# Nanobody swaps against an ABM domain-containing protein

Target, an ABM domain-containing protein from Thermotogae (possibly one domain of a longer protein): MYVAVMRYHFREESLERACRIWKEAVLERATGREGFIRAFIMTANGGKALAVGMWEDKRYADEFMKTGVFKELLSDFTDMMVANPEHEAYEMKFSSEKY

Starting nanobody: QVQLQESGGGLVQAGGSLRLSCAASGNISNIISRGWYRQAPGKERELVASITSRDVTIYADSVKGRFTISRDNAKNTVYLQMNSLKPEDTAVYYCAAKELVGLSPRTGHFDPYIYWGQGTQVTVSS

Predicted complex (target, then binder):
Amino acid sequence: MYVAVMRYHFREESLERACRIWKEAVLERATGREGFIRAFIMTANGGKALAVGMWEDKRYADEFMKTGVFKELLSDFTDMMVANPEHEAYEMKFSSEKY
Amino acid sequence: QVQLQESGGGLVQAGGSLRLSCAASGNISNIISRGWYRQAPGKERELVASITSRDVTIYADSVKGRFTISRDNAKNTVYLQMNSLKPEDTAVYYCAAKELVGLSPRTGHFDPYIYWGQGTQVTVSS
Repeated sequence: MYVAVMRYHFREESLERACRIWKEAVLERATGREGFIRAFIMTANGGKALAVGMWEDKRYADEFMKTGVFKELLSDFTDMMVANPEHEAYEMKFSSEKY
Repeated sequence: QVQLQESGGGLVQAGGSLRLSCAASGNISNIISRGWYRQAPGKERELVASITSRDVTIYADSVKGRFTISRDNAKNTVYLQMNSLKPEDTAVYYCAAKELVGLSPRTGHFDPYIYWGQGTQVTVSS
């Protein structure tokens, strides 16, 4: 299972709006796509957000990214961020939830 | 290259209004955001208002409800309507445009280049 993680650094006053934009851009467009498992965004004090997308394998995540969602999302966020976002990818090793 | 030209600054009484204009020239095809920053003496430059190519608008909390950003794509011009001005709004106002030059979906790298205008003084007297 392929897990994509994006760490965002938002202006504190933009955090709530950024999460709604992420929901509309990612959840509404990814839900129901082949190989999509789930996604979520988490927040912490200081404008921090961590967005997670889970896919059956990297190929499905790559097909979603080819739709231009990442470019559109970052363009929408460009004036809401205080630092560049950071992207990492992981292979799921163990989980308490079956998938 | 992108060049930005501001106009519309000046001296105004508290409670008054000004409209700033920023005309852009050059190759604007890759501009993702246009907006206004301000810098008061001894302070850092801060975002006042911006509008993205997808019409997402941002306002600093200190100006919400008083300032409105808009654009005229036919004239390649962005406007800042400033109403109910306060002495705290006194600053040099800079027009800015962000160009998307470094985007990597695989690394999440996002490194826009920013073009700046020369700045226009806004002074609000009490």

Residues are numbered straight along each chain, not by an antibody scheme. Every structure and every outcome here is computed by a prediction model; nothing has been measured in a lab.

The starting nanobody sits mainly on a helical stretch of the target that includes F70, K71, E72, L74, S75, D76, T78 and D79, with nearby loop residues such as M81, N84 and P85. In CDR1, I32 rests on S75 and T78, and S33 hydrogen-bonds to D79. In CDR2, S50 also bonds to D79, and R54 forms salt bridges with E72 and D76. In CDR3, K98 pairs with D79, while F110 lies against L74, T78, M81 and P85.

Each design below is made from the best design so far and compared with it.

## 1. L100I

Should I expect L100I to leave binding to the target intact, or change it?

Result: Leave it intact, by prediction, so the starting nanobody remains the best design so far. L100, in CDR3, rests on the target's K71. I100 gives up that contact and only grazes S75. The two side chains are similar in size and greasiness, which may be why little changes.

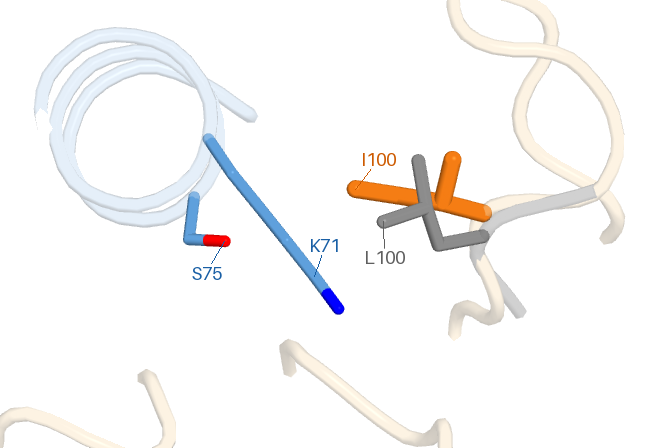
L100I beside the target's K71 and S75, with the old side chain in gray, the new one in orange and target residues in blue. Throughout, dashed lines are the polar contacts of just the one model drawn; a bond that most other predictions lack is treated as absent in the text.

## 2. R106E

Could R106E weaken the interaction with the target?

Result: Unlikely; it is predicted to stay similar, and the swap is not kept. In CDR3, the backbone of R106 hydrogen-bonds to the target's H87. With E106 that bond is gone, and the new negative charge sits near D62, also negative. Neither change looks helpful, so the contacts don't explain the unchanged result.

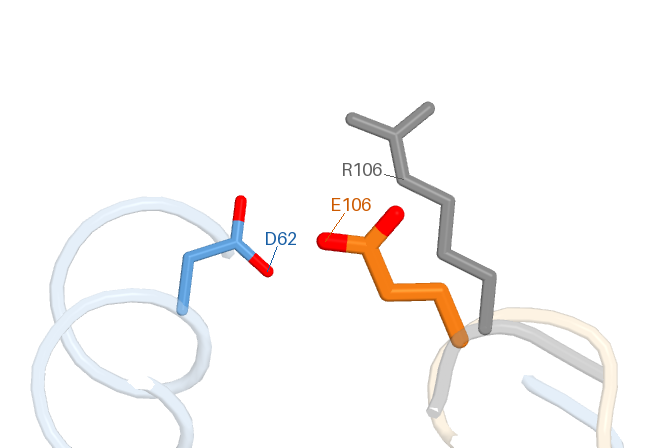
R106E in CDR3, shown with the target's D62.

## 3. V56I

Please excuse the basic question, but what does V56I do to affinity for the target?

Result: Raises it, the model predicts, and this becomes the best design so far. V56, in CDR2, packs against the target's D76, and I56 does the same. Elsewhere, R54 loses its packing on E72 but keeps its salt bridge there. The listed contacts show no clear gain; the likeliest source is the slightly larger greasy side chain.

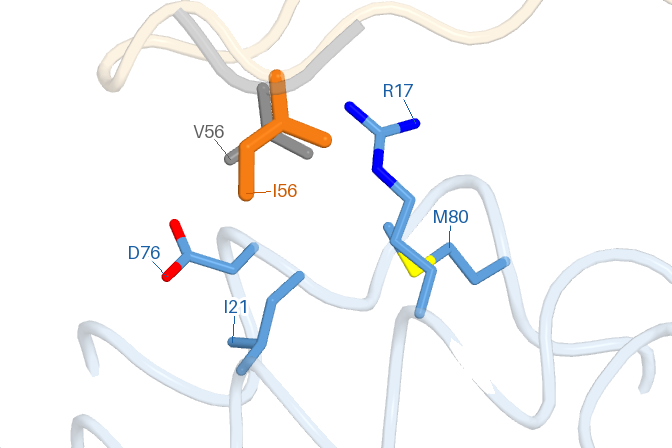
V56I in CDR2, with the target's R17, I21, D76 and M80.

## 4. R54W

Does R54W weaken the interaction between the binder and the target?

Result: Yes, it is predicted to weaken the interaction greatly, so the swap is dropped. R54, in CDR2, holds salt bridges to the target's E72 and D76. W54 keeps a hydrogen bond to E72 and packs on E72 and S75, but it has no charge to offer two acids. That loss probably outweighs the added surface. T52 gains a bond to D76, while S50 loses its packing on D79.

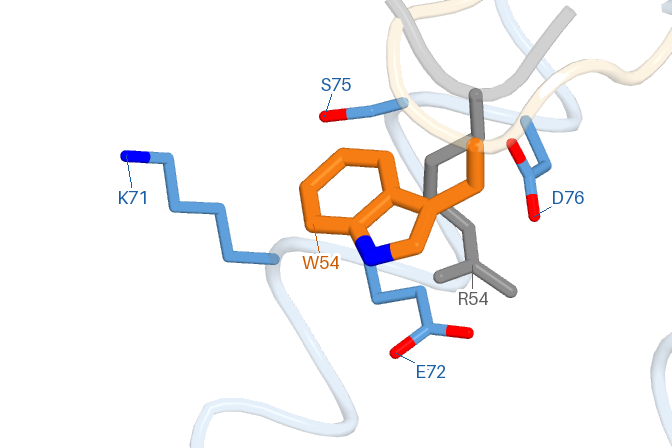
R54W in CDR2, with the target's K71, E72, S75 and D76.

## 5. L103H + D111E

quick q: does L103H + D111E make the binder bind the target better?

Result: No, predicted binding stays about the same, and the best design so far is unchanged. Both positions are in CDR3. L103 rests on the target's K71; H103 covers F70 as well. D111 only brushes N84, and E111 has no steady contact. A small gain and a small loss may cancel, but the pair can't show which swap does what.

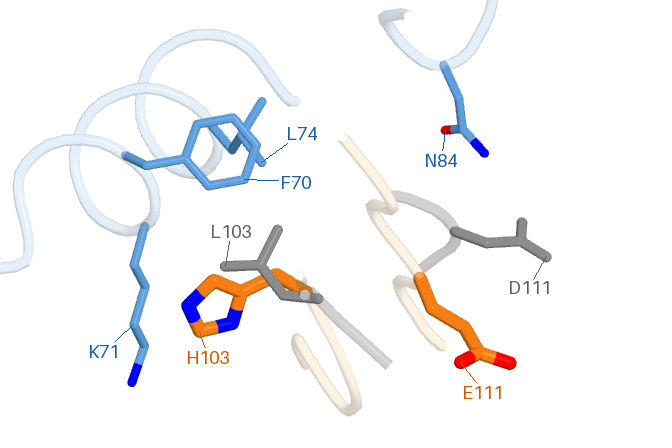
L103H and D111E in CDR3, with the target's F70, K71, L74 and N84.

## 6. R54K + R106Q

In which direction does R54K + R106Q push binding?

Result: Nowhere; it is predicted to stay put, and neither swap is carried forward. In CDR2, K54 keeps both salt bridges, to the target's E72 and D76, along with the packing on D76. In CDR3, R106 merely grazes H87, whereas Q106 makes a backbone hydrogen bond to it. Keeping the positive charge at 54 plausibly preserves the interaction.

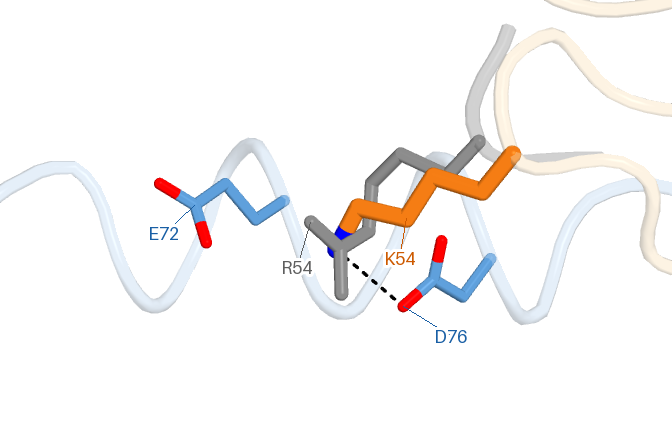
R54K in CDR2, with the target's E72 and D76.

## 7. S33N + F110L

Should I expect S33N + F110L to leave binding to the target intact, or change it?

Result: Change it, for the worse, and by a large predicted margin; the pair is dropped. In CDR1, N33 keeps the hydrogen bond that S33 makes to the target's D79. In CDR3, F110 packs on L74, T78, M81 and P85, but L110 holds only L74, plus the backbone bond to N84. The smaller side chain probably covers less of the target, though S33N may share the blame: S50 and K98 also lose contacts nearby.

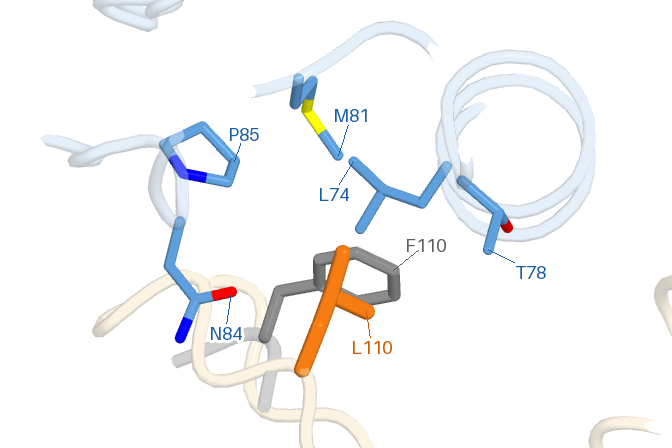
F110L in CDR3, with the target's L74, T78, M81, N84 and P85.

## 8. S50E + L103I

Could S50E + L103I weaken the interaction with the target?

Result: Yes, it likely weakens it, with a large predicted drop, so the best design so far stands. S50, in CDR2, hydrogen-bonds to the target's D79 and packs on it; L103, in CDR3, rests on K71. The model finds no reliable arrangement for the new pair, so there are no contacts to compare. One possible reason is that E50 is too bulky for a spot that suits serine, but the two swaps are not separated.

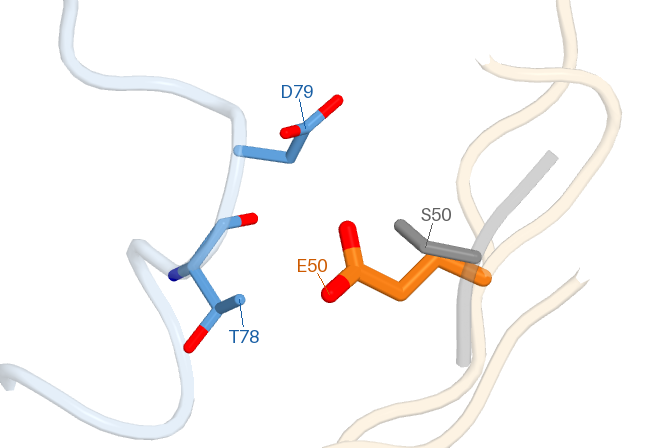
S50E in CDR2, with the target's T78 and D79.

## 9. L103F + G108L

Please excuse the basic question, but what does L103F + G108L do to affinity for the target?

Result: Raises it, by prediction, and the pair becomes the best design so far. Both swaps are in CDR3. L103 packs on the target's K71, and F103 adds L74. G108 hardly meets P85 and H87, while L108 packs on M6, M65, F70 and H87. More greasy surface against greasy residues is the likely reason, with no way to divide the credit. D111 also gains a hydrogen bond to N84.

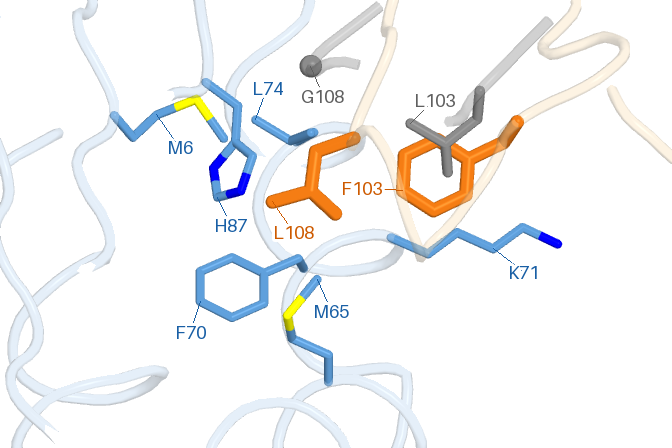
L103F and G108L, the old binder laid onto the new pose, with the target's M6, M65, F70, K71, L74 and H87.

## 10. T52E

Does T52E weaken the interaction between the binder and the target?

Result: Yes, it is predicted to weaken the interaction plainly, and the swap is left behind. T52, in CDR2, lies lightly beside the target's S75, D76, T78 and D79. E52 packs on D76 but puts a negative charge close to both D76 and D79. Repulsion between like charges is the probable cause.

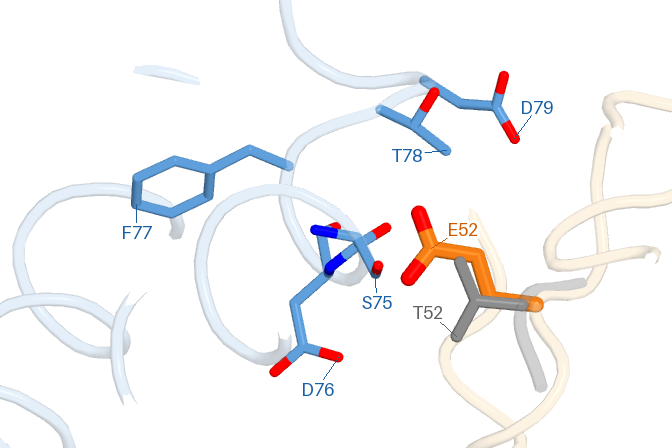
T52E in CDR2, with the target's S75, D76, F77, T78 and D79.

## 11. R54Y + F110Y

quick q: does R54Y + F110Y make the binder bind the target better?

Result: No, it is predicted to bind far worse, so the best design so far holds. In CDR2, Y54 packs on the target's E72, S75 and D76 but has no salt bridge to either acid. In CDR3, Y110 keeps L74, M81 and P85 and gains a hydrogen bond to T78, yet loses its packing on S75 and T78. The lost charge at 54 is a likely contributor, though the pair leaves the share of each swap open.

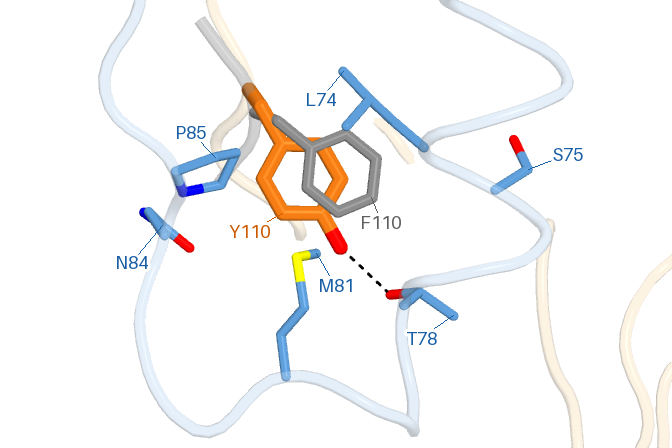
F110Y in CDR3, with the target's L74, S75, T78, M81, N84 and P85.

## 12. H109R

In which direction does H109R push binding?

Result: Nowhere; the prediction stays level, and the swap is not adopted. H109 is in CDR3 but has no steady contact with the target, and neither does R109. A side chain that meets nothing probably has little to gain or lose.

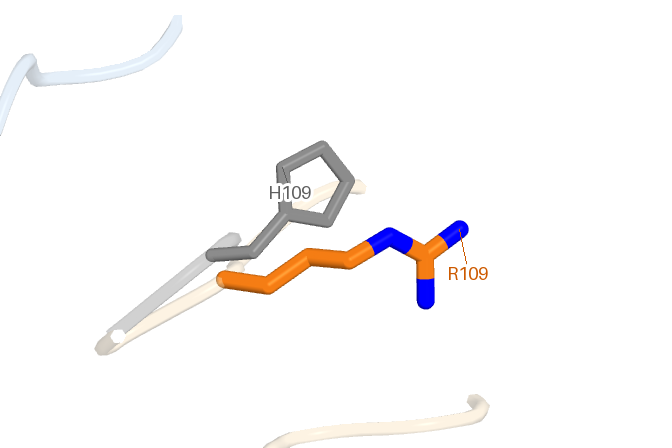
H109R in CDR3, where no target residue is close enough to be drawn.

## 13. I56D + F103V

Should I expect I56D + F103V to leave binding to the target intact, or change it?

Result: Change it, for the worse, with a large predicted loss; neither swap is kept. I56, in CDR2, packs on the target's D76, and F103, in CDR3, packs on K71 and L74. The model gives no dependable pose for the new pair. D56 would bring a negative charge toward D76, a plausible problem, while V103 offers less surface. The two effects can't be told apart.

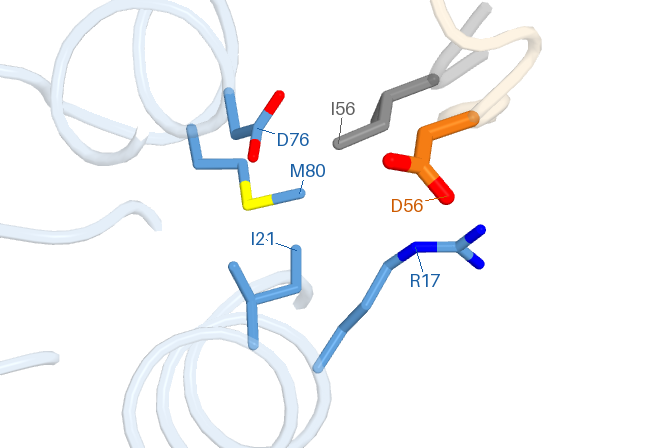
I56D in CDR2, with the target's R17, I21, D76 and M80.

## 14. S50K + T57K

Could S50K + T57K weaken the interaction with the target?

Result: Yes, a large loss is predicted, and the best design so far stays in place. Both positions are in CDR2. S50 bonds to the target's D79, and the backbone of T57 bonds to R17. Again no trustworthy pose emerges. K50 carries a charge opposite to D79's, so charge alone would not predict trouble at 50; its size may be the problem. T57K could also contribute.

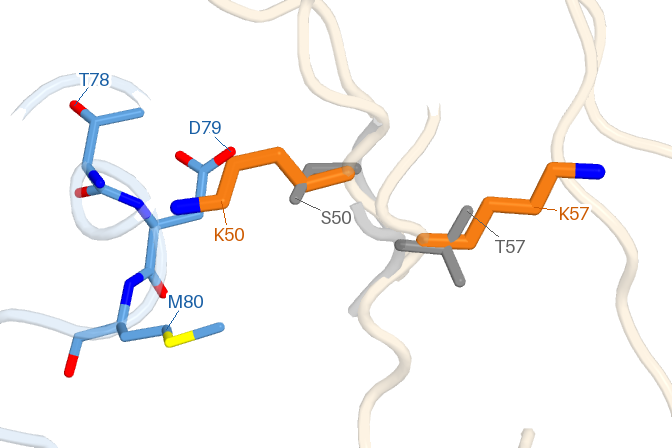
S50K and T57K, the variant laid onto the earlier design's pose, with the target's T78, D79 and M80.

## 15. I58V + P105D

Please excuse the basic question, but what does I58V + P105D do to affinity for the target?

Result: Raises it, according to the model, and this is now the best design so far. In CDR2, I58 packs on the target's M80, and the slimmer V58 touches both D79 and M80. In CDR3, P105 barely meets M65, while D105 packs on M65 and K66. A negative side chain beside a lysine is a reasonable source of the gain, but I58V may matter too.

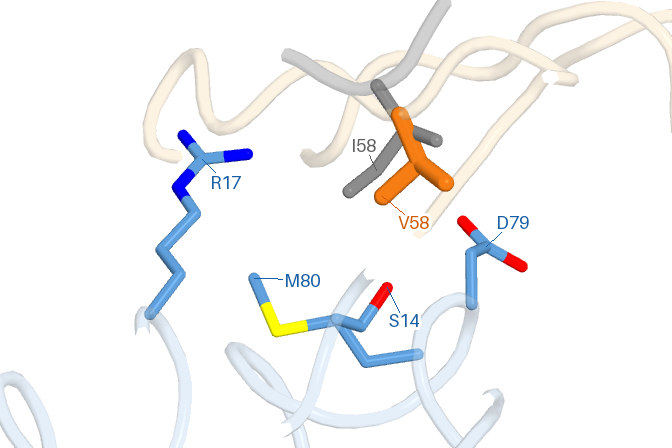
I58V in CDR2, with the target's S14, R17, D79 and M80.

## 16. F110G

Does F110G weaken the interaction between the binder and the target?

Result: Yes, it plainly weakens the predicted interaction, so F110 stays. This CDR3 phenylalanine packs on the target's L74, S75, T78, M81 and P85. G110 only skims L74 and N84. With no side chain, glycine can't fill that space, the likely reason for the loss. Here the swap stands alone, so the result belongs to position 110.

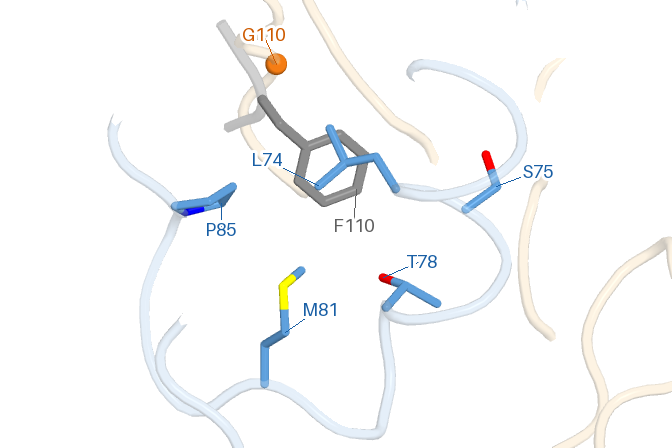
F110G in CDR3, with the target's L74, S75, T78, M81 and P85.

## 17. R54F + D105E

quick q: does R54F + D105E make the binder bind the target better?

Result: No, it is predicted to bind worse, and both swaps are dropped. In CDR2, F54 loses the salt bridges to the target's E72 and D76 and just brushes D76. In CDR3, E105 still packs on M65 but no longer on K66. Losing the positive charge at 54 probably hurts; how much D105E adds is unclear.

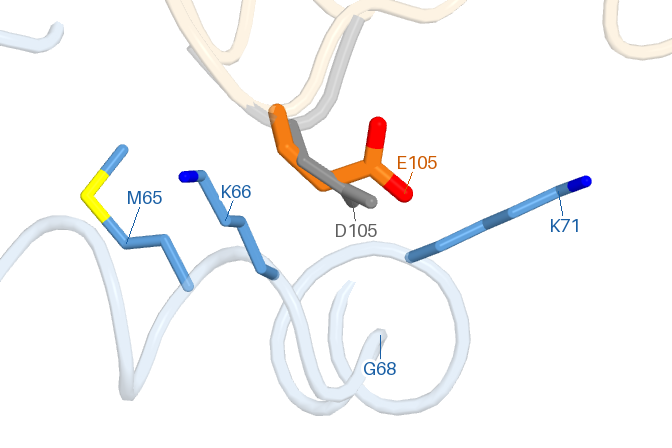
D105E in CDR3, with the target's M65, K66, G68 and K71.

## 18. D105S + L108Y

In which direction does D105S + L108Y push binding?

Result: Downward, by a plain predicted margin, so the pair is not kept. Both swaps are in CDR3. S105 has only a light touch on the target's M65 and F70, without D105's contact to K66. Y108 keeps all of L108's packing and adds a hydrogen bond to H87, so its own contacts don't account for the drop. Losing the negative charge at 105 may, but the pair doesn't settle it.

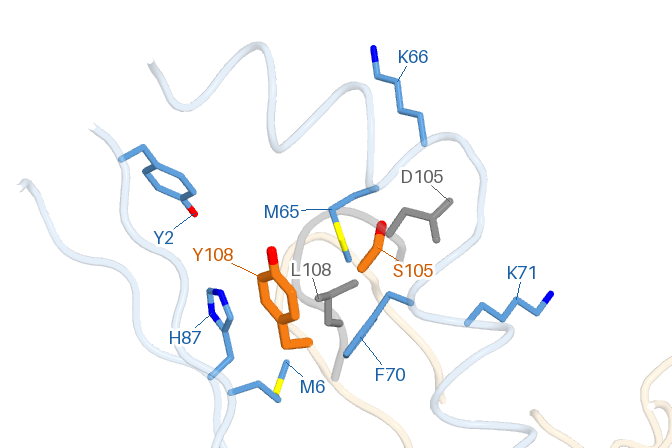
D105S and L108Y in CDR3, with the target's Y2, M6, M65, K66, F70, K71 and H87.

## The design that comes out on top

The overall best is the design from section 15, which carries V56I, I58V, L103F, P105D and G108L. It is predicted to bind far better than the starting nanobody.

Final nanobody: QVQLQESGGGLVQAGGSLRLSCAASGNISNIISRGWYRQAPGKERELVASITSRDITVYADSVKGRFTISRDNAKNTVYLQMNSLKPEDTAVYYCAAKELVGFSDRTLHFDPYIYWGQGTQVTVSS

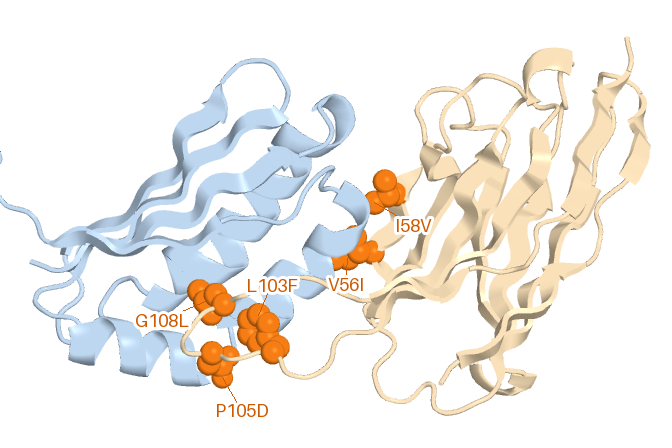
The whole final complex, with the target in pale blue, the binder in pale orange and the side chains that differ from the start as orange spheres.

## What this target wants from a binder

The predictions favor a positive side chain at 54, facing the target's acidic E72 and D76. Lysine does about as well as arginine there, in a design that also changes 106, while tryptophan alone is far worse. Tyrosine and phenylalanine also accompany losses, each alongside a second swap.

They favor phenylalanine at 110, against L74, S75, T78, M81 and P85. Glycine alone costs predicted binding, and the leucine and tyrosine designs also fall, though in pairs. Greasy side chains at 103 and 108 look useful, with F103 and L108 arriving together in an improved design. At 56, isoleucine beats valine.

Near D79, the small S50 looks worth keeping: both larger, charged replacements come with large losses, each in a pair. Extra negative charge facing D76 and D79 is best avoided, as T52E shows by itself. At 105, aspartate beside K66 is favored, with some doubt, since every swap there came with another.

Positions 100, 106 and 109 seem tolerant of the changes tried. K98, which pairs with D79, was never varied, so its importance is only suggested by its contacts. Whether any of these designs really binds remains unknown.